The target, a Cupin 2 protein from Pseudomonadota, had this sequence: MTQGMLADGPNTPGQPRQTAFSGDGLWIGQCEITARDLPSQWHHHENYDSIMYMLDGRIRVDWGENGEQSFEMGPGDYGFFGRKVIHRAQIIDAPRTCRYVFVRLGEGESVVNVDGPGFAPE

The starting design was a minibinder of 63 residues: EKSKIKIFEDKNGYVFVVIKSEDEDIKEVEEYIEKLIKKSSKKGEYARSLRAFLRLFRLLSSQ

Computed backbone of the complex, before any changes:
Amino acid sequence: MTQGMLADGPNTPGQPRQTAFSGDGLWIGQCEITARDLPSQWHHHENYDSIMYMLDGRIRVDWGENGEQSFEMGPGDYGFFGRKVIHRAQIIDAPRTCRYVFVRLGEGESVVNVDGPGFAPE
Amino acid sequence: EKSKIKIFEDKNGYVFVVIKSEDEDIKEVEEYIEKLIKKSSKKGEYARSLRAFLRLFRLLSSQ
């Protein structure tokens, strides 16, 4: 039933998603991030790439071989998150909501959780 | 911040690209993404994803 590991743990209602389109290797929708206290688990997206456009709120994304690299995204920022790049994300400012539009391109598992930062094997 | 495109590449050639809302140098952004597309020619689906990202950026930034 569960596809891969959930970032916030099993059965959490904290990540409502609205799908605008799904099919033929394309998934377009909107996500609201509601888990405020902890970063996600380290993860990557095995077989798809993600385009993000931030609508509200601000997040920090951590990445890199030892997890020492980071960047922030806030309203109006564009993101391209290539497949297989290990990262994690955390809300850093969301007085109202933290929401983004996504376009996912490819197929396969949506999330592959891993034990820590680094580089995914090919 | 002044320049807002950030490109991060892992050892397998997959990238994060972040474009901040204040970036006014649209041509510089387009040039960087085009270079990434060319480097990814052996990964057709991935290169197509990067091209989709470029097209979205062009559409929205031209307003």

The site centred on the target strand running from G76 to F81. The binder's second strand paired with it, making backbone hydrogen bonds to target Y78, F80 and neighbouring G82. On one side, binder side chains met a largely aromatic patch around target W63 and F71. On the other, the binder's second helix covered target D49, I51, Y78 and F80. Target loops bearing R83 and F119 flanked the site.

All structures and outcomes here were computed, not measured, with each effect drawn from a comparison of predicted interfaces. Substitutions were always in the binder, and each step started from the best design so far.

The first step combined V15R and Y46F. Both original side chains rested on target F80, and the tyrosine also touched target D49. The variant ranked lower than the starting design and could not be placed reliably on the target. Either the long, charged arginine or the missing hydroxyl might have been responsible.

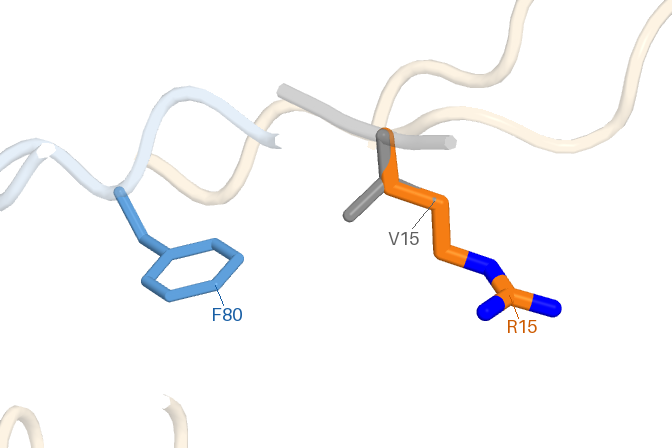
V15R beside target F80, with the old side chain in gray, the new one in orange and the target in blue. Only one of the repeated predictions is pictured each time, with dashes for its possible hydrogen bonds; some don't hold up in repeat predictions, and the text doesn't count them.

Next came K20Y and A52F. The lysine formed a salt bridge with target D77 and a hydrogen bond to the backbone of target E72, while the alanine only grazed target I51 and L105. This pair was predicted to be very harmful. No dependable binding arrangement emerged, perhaps because tyrosine could not replace the charge pairing or because phenylalanine crowded the helix face.

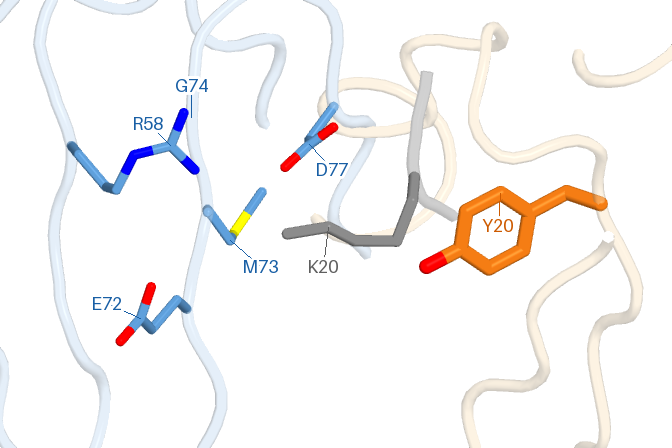
K20Y overlaid on the earlier pose, near target R58, E72 and D77.

The same lysine was then replaced in K20V, together with L50F at a helix residue lying against target F80. The design scored far below the start, and its position on the target was again uncertain. Both replacements of binder K20 removed the charge that paired with target D77, which suggested that it mattered, although neither was tested alone.

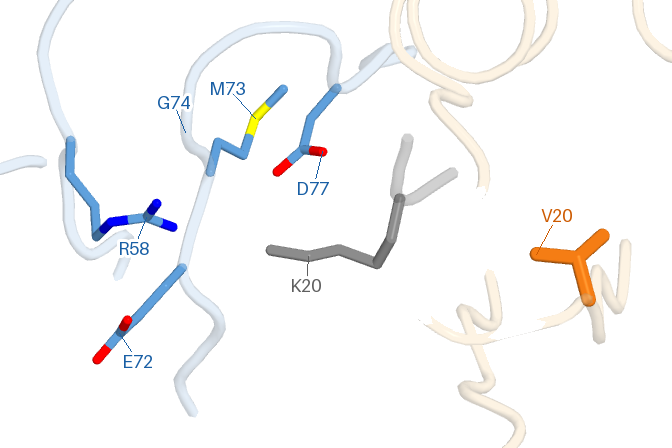
K20V overlaid on the earlier pose, near target R58, E72 and D77.

The fourth step made N12Y and L59I. The asparagine, in a binder loop, hydrogen-bonded to the backbone of target A120 and touched target E122, whereas the leucine had no lasting contact. The variant was predicted to bind more tightly, and both substitutions were carried forward. Binder Y12 now lay against target F119, and binder S21 gained a hydrogen bond to the backbone of target P75. Since the isoleucine also lacked a lasting contact, the meeting of two aromatic rings was the likelier explanation, though it was not isolated.

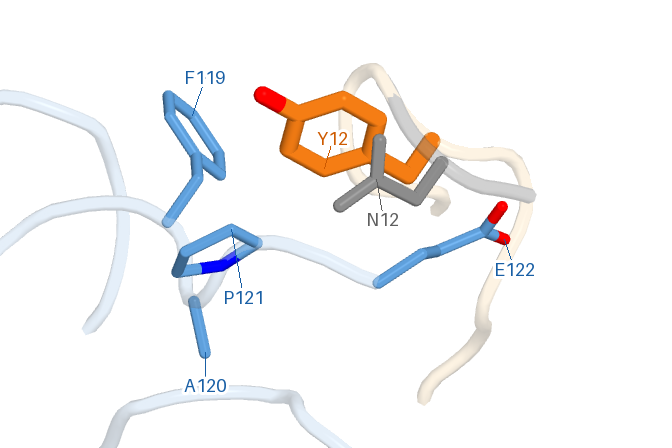
N12Y with target F119, A120, P121 and E122.

V18S and I19W altered the pairing strand. The valine touched target F71 and M73, and the isoleucine met target Y78 through both backbone and side chain. The result ranked far lower than the best design so far, with no trustworthy placement. Serine may have been too small and polar for its hydrophobic neighbours, or tryptophan too bulky to let the strands pair.

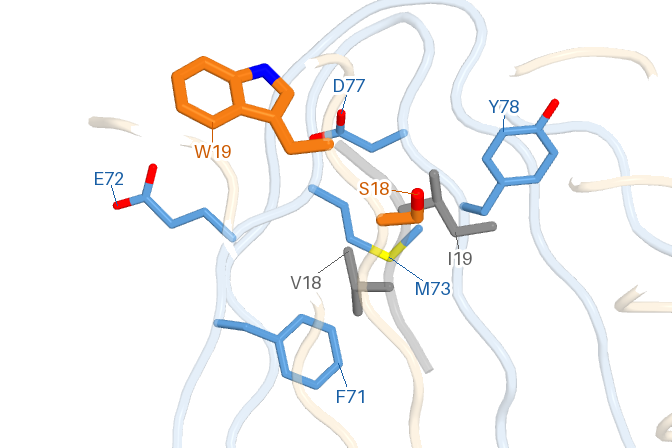
V18S and I19W with target F71, M73 and Y78.

On the helix, S49M replaced a serine that hydrogen-bonded to target D49 and touched target F80, while F57V replaced a ring resting on target Y78. Binding was predicted to be much weaker. The complex was too uncertain to read contacts from, but giving up a polar partner and an aromatic contact together was a plausible cause.

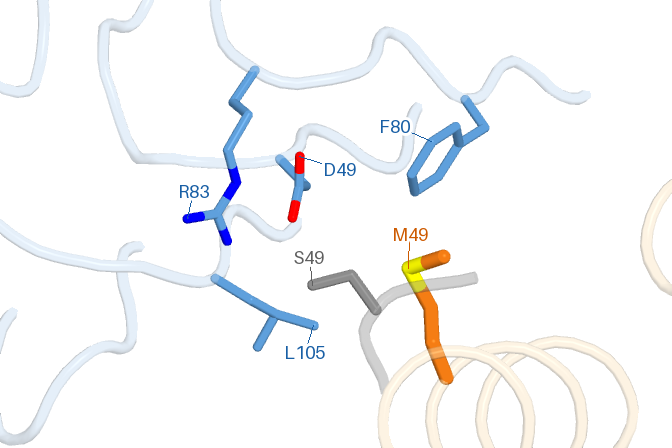
S49M overlaid on the earlier pose, among target D49, F80, R83 and L105.

The seventh step paired E9L with F53R. The glutamate merely brushed target W63, but the phenylalanine lay across target I51, Y78, G79 and F80. The variant scored far below the best design so far and had no well-defined pose. Burying a charge is costly, so arginine on this nonpolar surface was the stronger suspect.

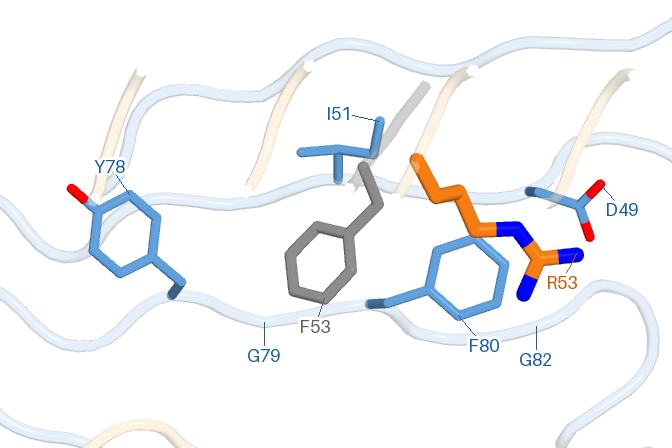
F53R overlaid on the earlier pose, facing target I51, Y78, G79 and F80.

E45D shortened the glutamate that formed a salt bridge with target R83, and L50E put an acid in place of the leucine on target F80. The design ranked lower. The binder shifted, a hydrogen bond involving backbone replaced the salt bridge, and contacts elsewhere with target V85 and F119 were lost. Binder E50 still touched target F80, but a carboxylate probably suited that ring poorly, and aspartate may have lacked the reach to pair with the arginine.

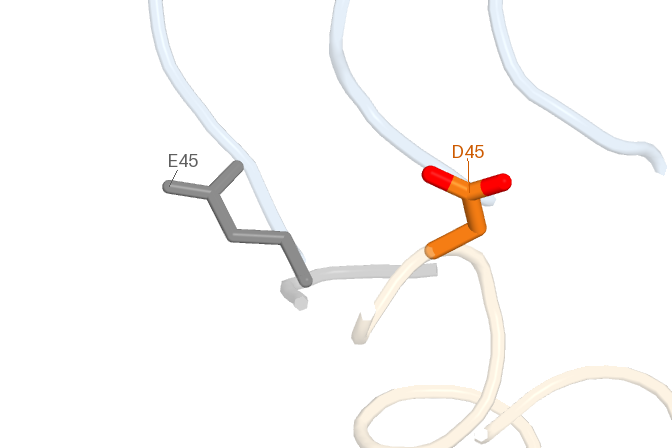
E45D, with the earlier binder overlaid on the new pose.

Y14H and L50W followed. The tyrosine lay along target R83 and K84, and the leucine against target F80. The variant was predicted to bind much more weakly. Histidine kept only the contact with target K84, and although tryptophan reached target F80, binder V17 no longer packed against that ring. The smaller histidine may have covered the loop less well, while the larger tryptophan may have disturbed its neighbours.

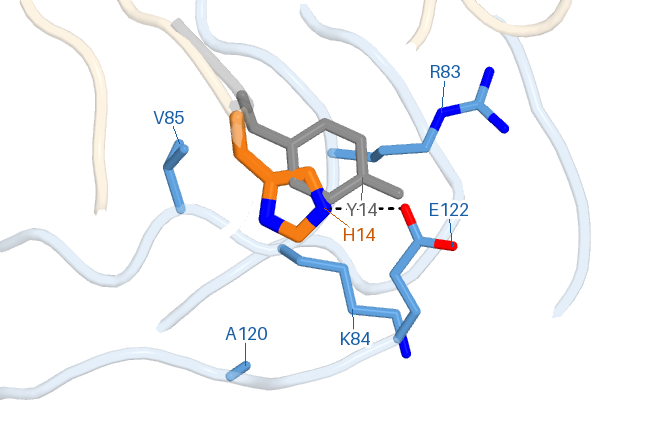
Y14H near target R83, K84 and V85.

The tenth step made two loop substitutions, S21G and D25S. Binder S21 touched target G76 and hydrogen-bonded with target P75 and D77, while the aspartate had no regular partner. The pair was predicted to be harmful. Glycine retained only the backbone bond to target D77, suggesting that serine had helped to secure this end of the strand.

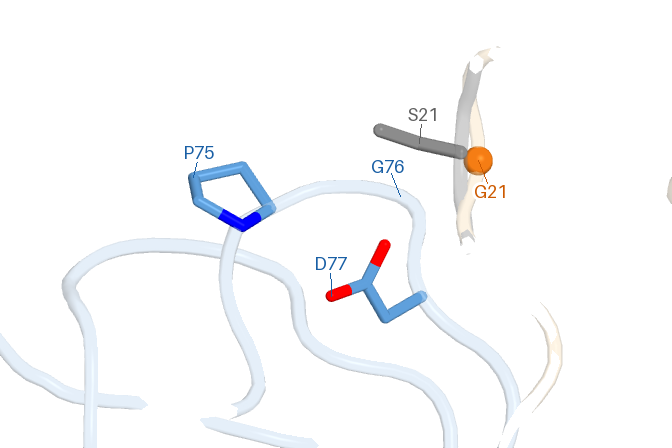
S21G beside target P75, G76 and D77.

K11I changed a lysine resting on target F119, and F16M changed the ring seated among target W63, F71, F81, V85 and H87. This design scored below the best so far. Both new residues kept the same partners, so the contacts did not explain the decline, though flexible methionine might fill an aromatic pocket less well than a rigid ring.

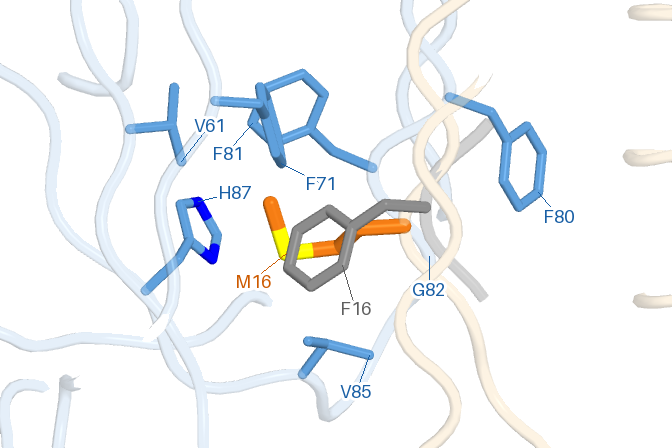
F16M among target F71, F81, V85 and H87.

K11F and S21T returned to the lysine on target F119 and the serine beside target P75, G76 and D77. The variant ranked lower. Neither new side chain held a consistent contact, and despite some gains elsewhere, binder F8 lost target F71 and binder F16 lost target H87. Threonine's extra methyl may have fitted poorly where serine had sat, but the phenylalanine could equally have contributed.

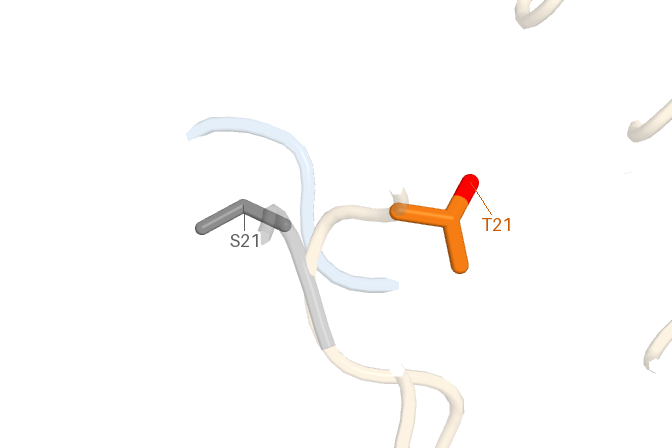
S21T, with the earlier binder overlaid on the new pose.

The thirteenth step combined V15D, at the valine touching target F80, with F16L, at the ring in the aromatic pocket. Together they were predicted to be harmless, ranking about level with the best design so far, and were not kept. Aspartate lost the packing on target F80 but preserved the backbone bond to target G82, and leucine reached all the pocket residues except target H87. Unless opposing effects cancelled, the valine side chain was dispensable and leucine was an adequate filler.

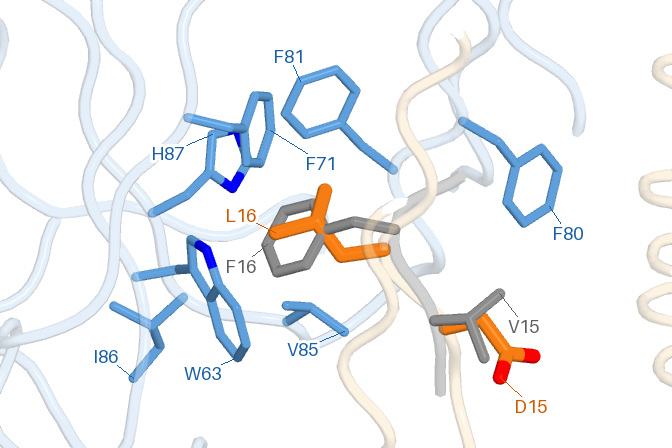
F16L and V15D with target W63, F71, F80, F81 and H87.

D10K reversed a charge lying against target F119, and S49D replaced the serine hydrogen-bonded to target D49. The design was predicted to bind more weakly. The new aspartate gained a salt bridge with target R83 but sat close to the negative charge of target D49, and binder residues 10 to 12 all lost touch with target F119. Repulsion, release of the loop or both probably outweighed the gain.

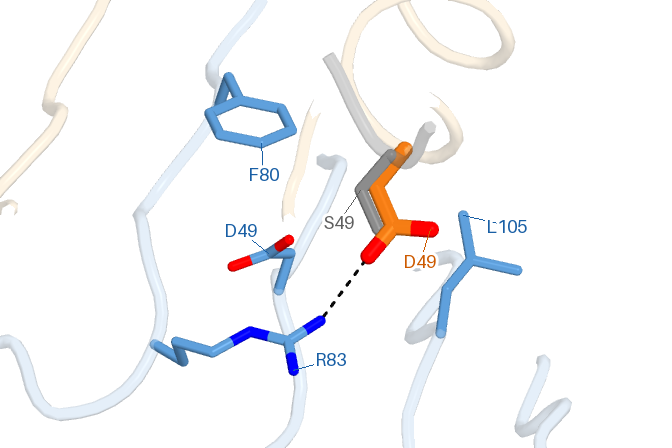
S49D among target D49, F80, R83 and L105.

F8Y and V15G came next. The phenylalanine lay on target W63 and F71, while the valine touched target F80 and made a backbone bond to target G82. The variant ranked far higher and became the best design so far, carrying both substitutions forward. Tyrosine kept the same partners and glycine kept only the backbone bond, so the contacts offered no clear reason for so large a gain. Glycine may have let the strand settle more comfortably, or the hydroxyl may have suited the edge of the patch.

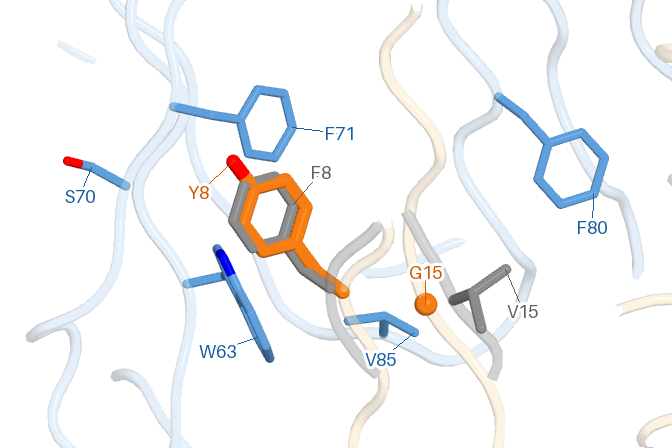
V15G and F8Y with target W63, F71, F80 and V85.

The sixteenth step made Y12A, removing the ring on target F119, and F53W, enlarging the ring over target I51, Y78, G79 and F80. It scored far below the new best design. Alanine made no stable contact, whereas tryptophan kept its partners and added hydrogen bonds with target Y78 and G79. The lost loop contact, or strain from the larger ring, presumably cost more than those bonds returned.

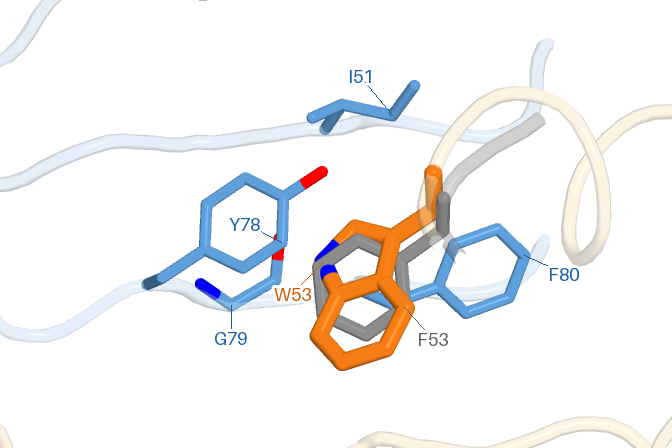
F53W against target I51, Y78, G79 and F80.

F53L replaced the same phenylalanine, alongside V17A at a valine that both packed against target F80 and paired with its backbone. The combination was predicted to be very harmful. Alanine kept only the backbone bond, and leucine no longer reached target Y78 or G79. Shrinking both side chains probably left the centre of the interface underfilled.

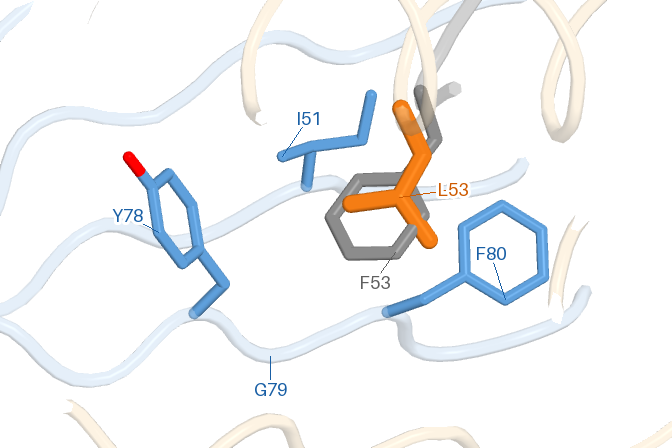
F53L against target I51, Y78, G79 and F80.

V17A was then paired with A52R, at the alanine that skimmed target I51 and L105. Predicted binding was much weaker. The arginine formed a salt bridge with target D49 but approached the positive charge of target R83, and binder Y46 lost target D49 and G82. Binder A17 again failed to pack on target F80, so a gap there and disruption by the arginine were both possible causes.

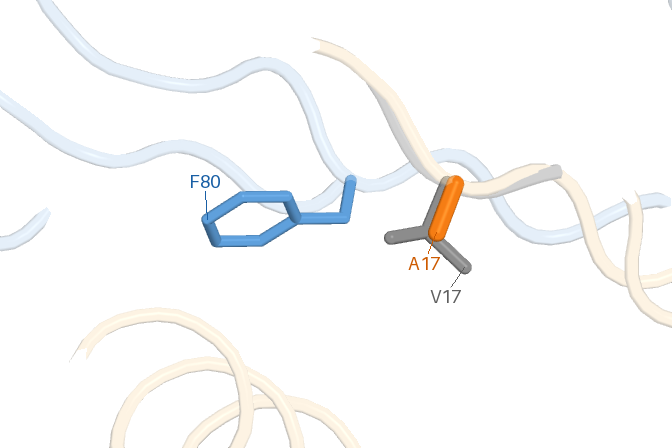
V17A beside target F80.

Another step joined A52R, at the same lightly engaged alanine, to E45K, which reversed the charge paired with target R83. The design ranked far lower. The binder shifted, and although its R52 reached target D49 and F80, its K45 found no steady partner and its Y46 lost target D49, F80 and G82. Both variants containing A52R thus loosened binder Y46, hinting that the arginine competed with it for space.

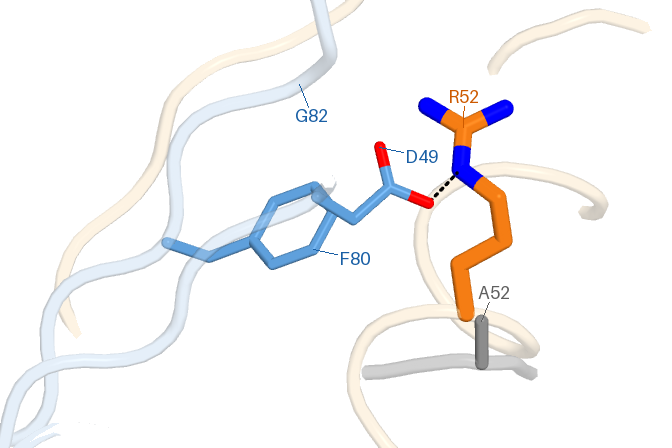
A52R near target D49, F80 and G82, with the earlier binder overlaid on the new pose.

The best design overall came from the fifteenth step and carried F8Y, N12Y, V15G and L59I. It ranked far higher than the start, and its interface was predicted with confidence.

Its sequence was: EKSKIKIYEDKYGYGFVVIKSEDEDIKEVEEYIEKLIKKSSKKGEYARSLRAFLRLFRILSSQ

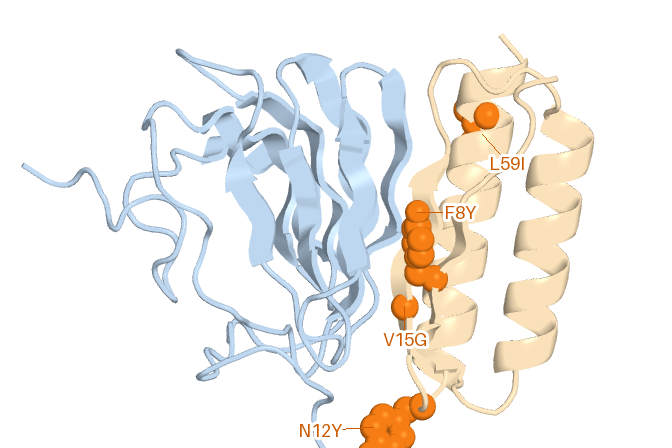
The whole final complex, with the target in pale blue, the binder in pale orange and the side chains that differ from the start as orange spheres.

Because substitutions always came in pairs, the preferences of single positions remained inferences. The predictions favoured a binder strand whose backbone at positions 15, 17 and 19 paired with target G82, F80 and Y78, with closely fitted hydrophobic side chains on both sides. On one side, binder V17, I19, L50, F53 and F57 covered target Y78 and F80, and every variant that replaced binder F53 or L50 ranked lower. On the other, binder Y8, F16 and V18 met the patch around target F71, with leucine apparently tolerated at position 16. Glycine at binder position 15 together with tyrosine at 8 gave the largest predicted gain, and tyrosine at 12 appeared to suit target F119.

Around this core, the predictions favoured keeping binder K20 for target D77, binder E45 for target R83 and binder Y14 along target R83 and K84, with small hydrogen-bonding serines at binder positions 21 and 49. They disfavoured designs that put charge into the hydrophobic helix face, enlarged or shrank its central side chains, set an acid beside target D49, or added a salt bridge at the expense of existing packing.